The binder covers a patch of a bacterial prolyl-tRNA synthetase associated domain-containing protein, where exposed strands lie among loops and short helices. This surface mixes hydrophobic side chains with charged ones and open backbone groups.

Target sequence: MSTQTPVTKEQLFAKLDGLGIAHKTVDHAPAHTVEEARRYRGDLPGGHCKNLFLKDKKGRLFLVVALEDRAIDVQKLAKQIGAARLSFGKPELLRQVLGVEPGSVTPFALLNDRDQRVQVVLDKEMLDHDILNYHPLKNDGTTALTAADLQHFIRACGHRPVIVDFAEIEQKG

Starting binder, a 78-residue minibinder with three helices: QLRRLRADFYFLMWLVLEENGSIKDPKAFREVLRKAIERYVEDVRKKSPKLSKKTIERYAKKHEKLAMKLWKDMQKDN

All structures and outcomes here come from computation, not measurement. Each design mutates the parent, meaning the best binder so far.

## Design 1

Is the W14F variant predicted to gain or lose affinity relative to the parent?

Result: It loses predicted affinity. Trp14, in the binder's first helix, packs against target Lys50, Leu52 and Phe88. With phenylalanine there is no reliable model of the complex, so we can only infer that the smaller ring, lacking a polar group, suits this site less well.

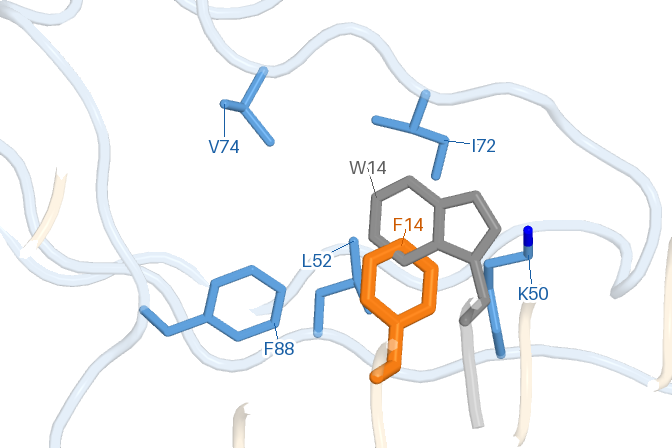
W14F beside target Lys50, Leu52 and Phe88, with the old side chain gray, the new one orange and target residues blue. Here and below, any dashes link polar atoms that lie close in one sampled model; the description keeps to bonds found in a majority of the models.

## Design 2

If we swap in E19Q + D73E, does the modelled hold on the target change?

Result: Yes, the predicted hold is much weaker. In the parent, binder Glu19 rests on target Gly103, while Asp73, in the third helix, forms a salt bridge with target Arg85. One mutation removes a charge and the other lengthens an acid, but no dependable pose emerges to show which matters.

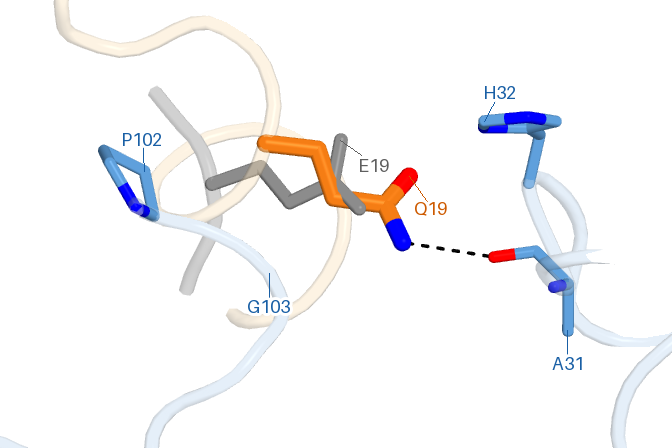
E19Q near target Pro102 and Gly103.

## Design 3

Does L15M + K47R weaken or strengthen predicted binding?

Result: It strengthens predicted binding, and this becomes the parent. Binder Leu15 has no lasting contact, whereas the longer, flexible methionine reaches target Thr33. In the second helix, Lys47 only grazes target Glu35, while arginine forms a salt bridge with it. Either addition could contribute.

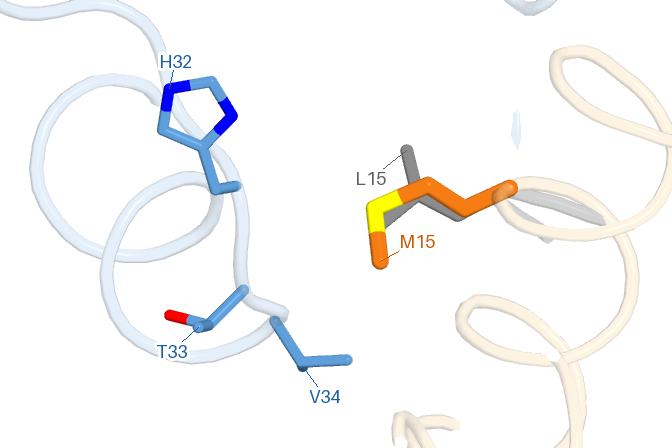
L15M beside target His32, Thr33 and Val34.

## Design 4

Is modelled binding tighter or looser after R45K + D77N?

Result: Much looser in the prediction. Neither Arg45, in the binder's second helix, nor Asp77, in its tail, consistently touches the target in this parent. The variant cannot be placed reliably, and the contacts leave the drop unexplained.

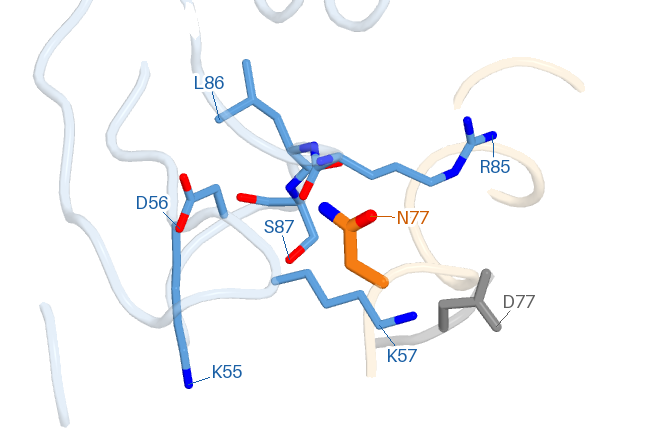
D77N near target Lys55, Lys57 and Arg85.

## Design 5

Should we expect R4Y + E19S + M74L to gain or lose affinity?

Result: It loses a great deal of predicted affinity. In the binder, Tyr4 removes a like-charge pairing with target Arg38 but also most of the packing there, and Ser19 hardly reaches target Gly103. Leu74 keeps methionine's contacts with target Val74, Ser87 and Phe88, adding a backbone hydrogen bond. Binder Trp14 also leaves target Ile72, so thinner packing may outweigh the new bond.

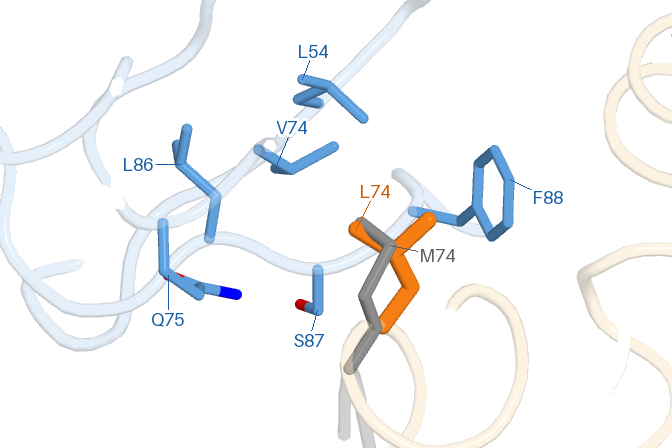
M74L beside target Val74, Ser87 and Phe88.

## Design 6

With W14Y swapped in, is the binder predicted to hold on any differently?

Result: Not really; the predicted hold is about the same, and the parent stays. The pose shifts, and binder Tyr14 keeps target Leu52 and Ile72, trades Lys50 for Phe88, and hydrogen-bonds to the Ile72 backbone. That bond, which a phenylalanine side chain cannot make, may compensate for the smaller ring.

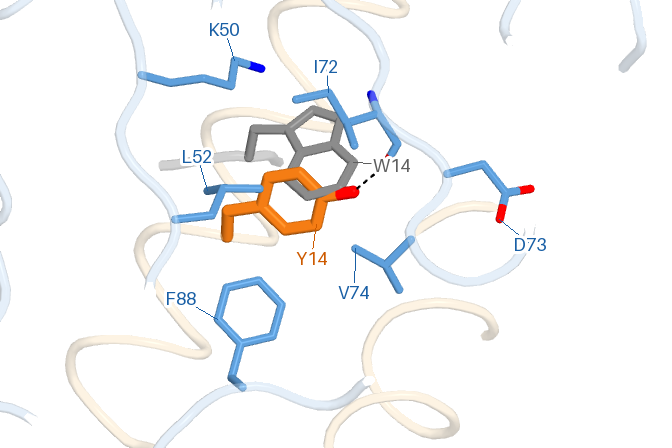
W14Y among target Leu52, Ile72 and Phe88.

## Design 7

Does E19R + N20R + M74A strengthen or weaken binding in the model?

Result: Predicted binding strengthens, and all three mutations carry forward. Binder Arg19 replaces glutamate's contact with target Gly103 by packing on Pro102 and hydrogen-bonding to the Ala31 backbone. Position 20 makes no stable contact either way. Ala74 retains only target Phe88, and in the shifted pose binder Trp14 gains target Leu54 while leaving Lys50 and Ile72. Arginine's reach and alanine's small size may both help the binder settle.

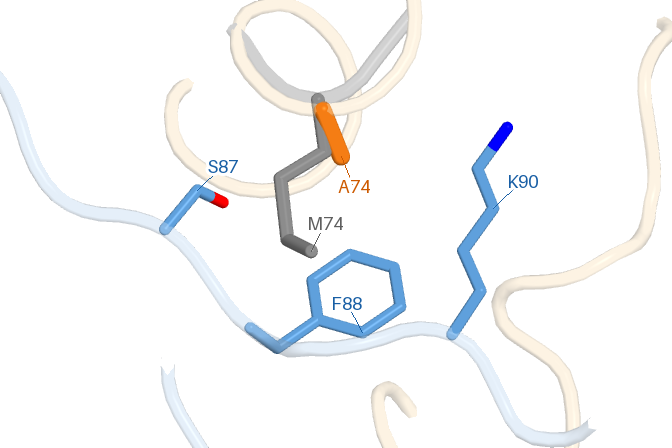
M74A near target Ser87, Phe88 and Lys90, with the old binder laid onto the new pose.

## Design 8

Tighter or looser predicted binding after E18S + N78Q?

Result: Far looser, as modelled, with no trustworthy pose. Binder Glu18 packs on target Pro102 and hydrogen-bonds to the Gly103 backbone, while the terminal Asn78 just brushes target Lys55 and Lys90. Serine may be too short to replace glutamate, although the two mutations are not separated.

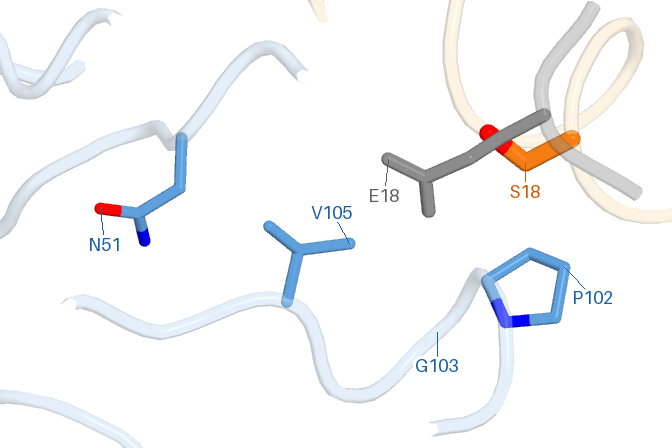
E18S near target Pro102 and Gly103.

## Design 9

Does the Y40L variant gain or lose computed affinity?

Result: Neither; predicted affinity is conserved, and the parent stays. Leucine packs on target Val34 just as tyrosine does. This second-helix position seems to need hydrophobic contact more than a ring or hydroxyl.

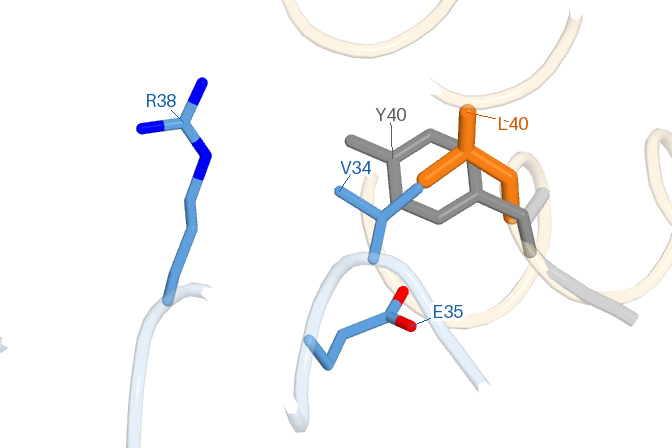
Y40L beside target Val34, Glu35 and Arg38.

## Design 10

If we swap in Y10Q, is the hold expected to change?

Result: Yes, it is predicted to hold on better, and becomes the parent. Binder Tyr10 packs against target Lys50, Ala71 and Ile72 and hydrogen-bonds to the Ile72 backbone. Glutamine keeps only Ala71 but bonds to target Gln171. Binder Lys62 also gains hydrogen bonds to the backbone of target Lys172 and Gly173. The slimmer amide appears to help the binder engage the target's C-terminal tail.

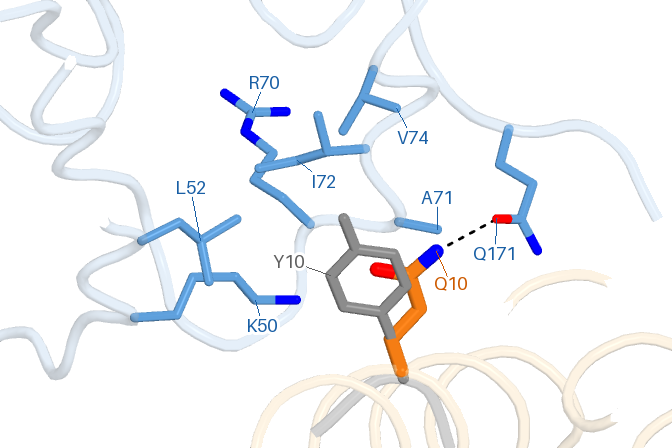
Y10Q among target Ala71, Ile72 and Gln171.

## Design 11

Does E18D + D73S weaken or strengthen modelled binding?

Result: It weakens predicted binding. Binder Asp18 preserves glutamate's contacts with target Pro102 and Gly103. Ser73 replaces packing and a salt bridge to target Arg85 with a hydrogen bond. Losing the charge pair is a plausible cause, though the shorter acid at 18 may also cost something.

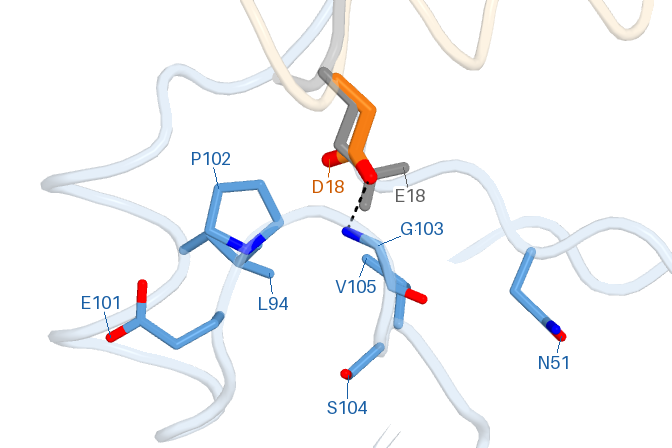
E18D beside target Pro102 and Gly103.

## Design 12

Is binding predicted to be tighter or looser after Q10N + L12F + R39L?

Result: Looser, by prediction. The shorter binder Asn10 bonds to the target's Ile72 backbone instead of Gln171, and binder Lys62 loses its bond to target Lys172. Phe12 only skims target Val34, where leucine packs, and Leu39 drops a faint contact with target Thr33. Both the tail and the Val34 patch lose contacts, so no single mutation stands out.

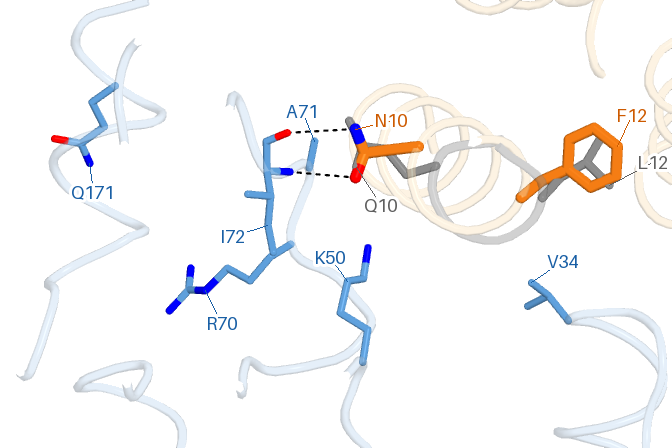
Q10N + L12F near target Val34, Ile72 and Gln171.

## Design 13

Is E18Y expected to gain or lose affinity?

Result: It loses predicted affinity. Binder Tyr18 abandons target Pro102 and Gly103 to pack on Leu52, Phe53 and Phe88 and bond to the Phe53 backbone. Binder Gln10 loses target Gln171, and Arg19 loses target Pro102. The ring's new contacts apparently do not repay those it disrupts.

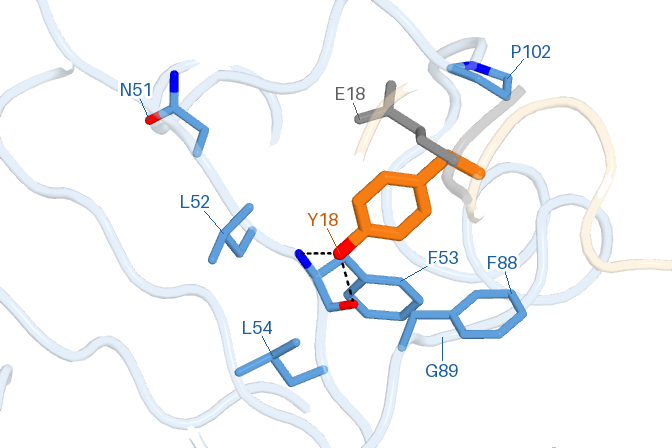
E18Y among target Leu52, Phe53, Phe88 and Pro102.

## Design 14

With L70Y + A74F + D77M swapped in, does the predicted hold differ?

Result: Yes, the modelled binder loses hold. Its Tyr70 trades target Ser87 for Val74 and a bond to the Ile72 backbone, while Phe74 adds target Lys90 to its Phe88 contact. Met77 packs broadly but forfeits aspartate's salt bridge with target Arg85. Bonds to target Gln171 and Lys172 also disappear, suggesting that added bulk unsettles the fit.

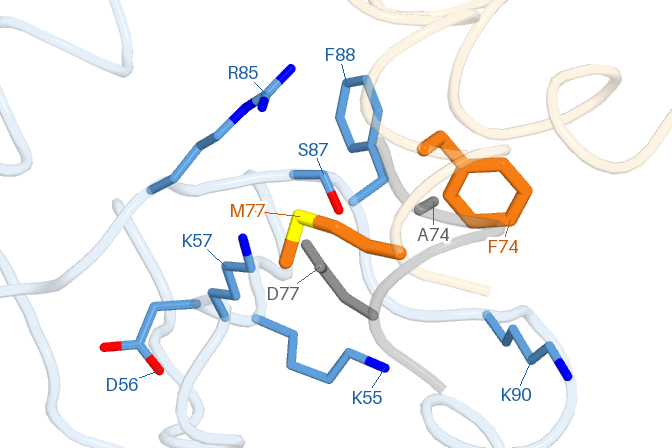
D77M + A74F near target Lys57, Arg85, Phe88 and Lys90.

## Design 15

Does Q10Y + R19E + R47K strengthen or weaken computed binding?

Result: Predicted binding weakens sharply. All three restore starting residues. Binder Tyr10 returns to target Lys50 and Ile72, and the bonds from positions 10 and 62 to the target's tail vanish, echoing design 10. Glu19 loses arginine's bond to the target's Ala31 backbone. Lys47 gains a salt bridge with target Glu35, so that pairing does not require arginine, nor does it rescue this variant.

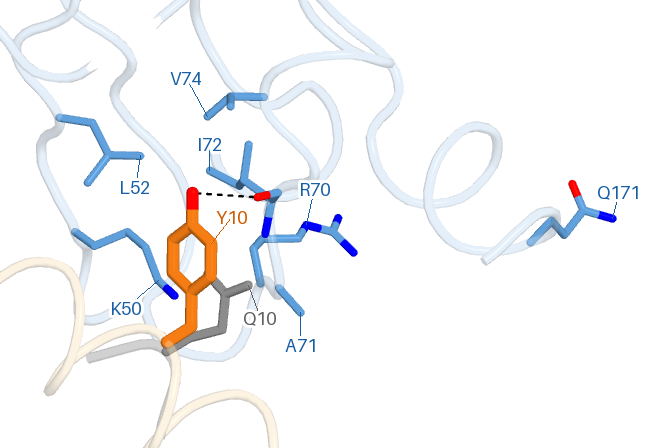
Q10Y among target Lys50, Ile72 and Gln171.

## Design 16

Tighter or looser in the model after K62F + L66V + L70I?

Result: Predicted binding is looser. Binder Phe62 cannot donate lysine's side-chain hydrogen bonds and loses contact with the target's tail. Val66 loses a slight touch on target Gln171, and binder Gln10 and His63 lose their bonds to it. Since Ile70 keeps target Ser87 and adds Val74, the released tail is the likelier explanation.

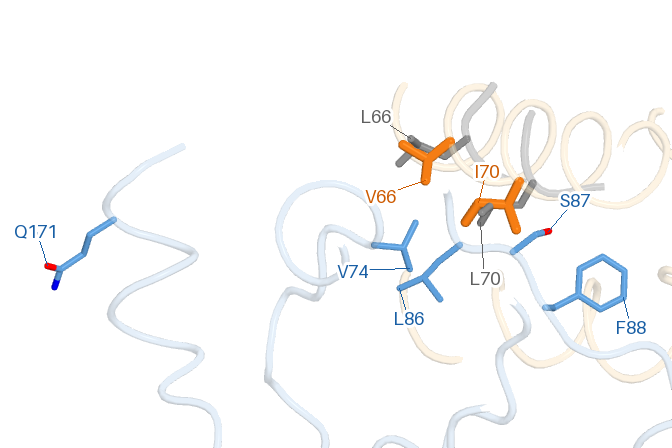
L70I + L66V near target Val74, Ser87 and Gln171.

## Design 17

Does R6A + E18Q + R19P gain or lose predicted affinity?

Result: It loses heavily in predicted affinity. Binder Ala6 no longer reaches target Ala71, and Gln18 bonds to the backbone of target Gly89 instead of Gly103. Pro19 keeps target Pro102 but loses the Ala31 bond, and proline may strain the helix. Bonds to target Gln171 and Lys172 go too, leaving several possible causes.

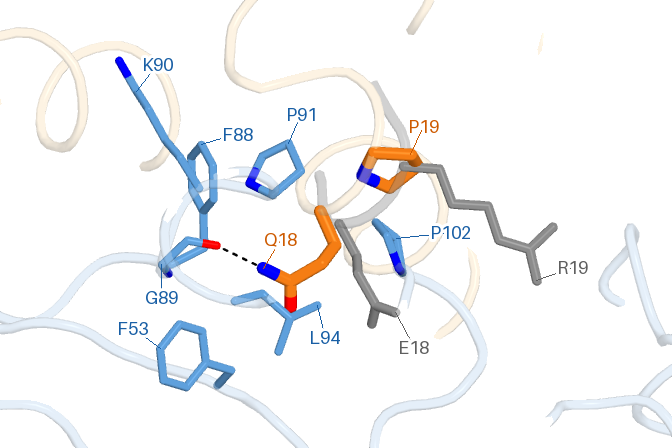
E18Q + R19P near target Gly89, Leu94 and Pro102.

## Design 18

If we swap in D73E + Q75Y + D77E, does the computed hold change?

Result: Not really; the predicted hold is much as before, and the parent stays. Binder Glu73 keeps the salt bridge with target Arg85 and adds packing on Ser87. Tyr75 replaces a hydrogen bond to target Lys90 with packing, while Glu77 loses aspartate's contacts with target Lys55, Lys57 and Arg85. One acid facing Arg85 may be enough here.

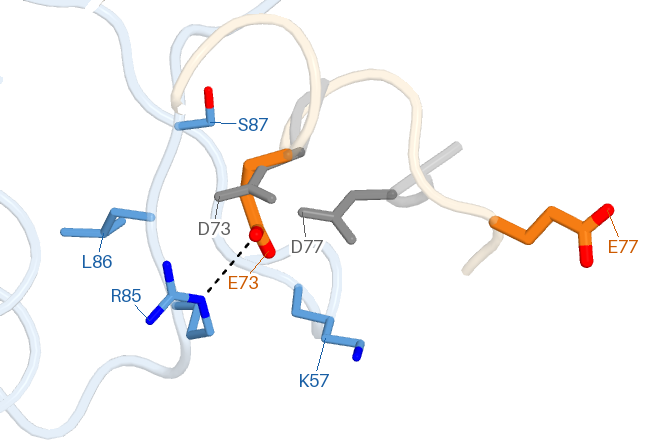
D73E + D77E near target Lys57, Arg85 and Ser87.

## What the target wants

The best binder is design 10, carrying Y10Q + L15M + E19R + N20R + K47R + M74A. It is predicted to bind far better than the start, with a confidently modelled interface.

Final sequence: QLRRLRADFQFLMWMVLERRGSIKDPKAFREVLRKAIERYVEDVRKRSPKLSKKTIERYAKKHEKLAMKLWKDAQKDN

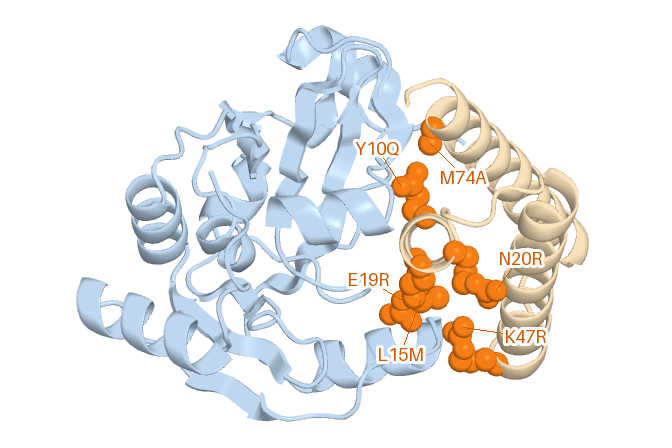
The final complex, with the target pale blue, the binder pale orange and side chains that differ from the start as orange spheres.

The predictions favor tryptophan at binder position 14, against target Leu52, Leu54, Val74 and Phe88. Tyrosine is comparable in an earlier parent, but phenylalanine falls short. Binder Phe11, Leu12 and either tyrosine or leucine at 40 cover target Val34, with Asp8 pairing with target Arg38 nearby.

Around this core, they favor polar side chains with reach: Gln10 and Lys62 for the target's tail, Glu18 for its Gly103 backbone, Arg19 for its Ala31 backbone, and an acid at 73 for its Arg85. A small Ala74 sits against target Phe88. Only positions 10, 14, 18 and 40 are tested alone, so the other preferences are less certain.

The predictions discourage tyrosine at 10 or 18, combinations that add bulk at 70 and 74, and new packing that comes at the cost of hydrogen bonds to the target's tail and loops.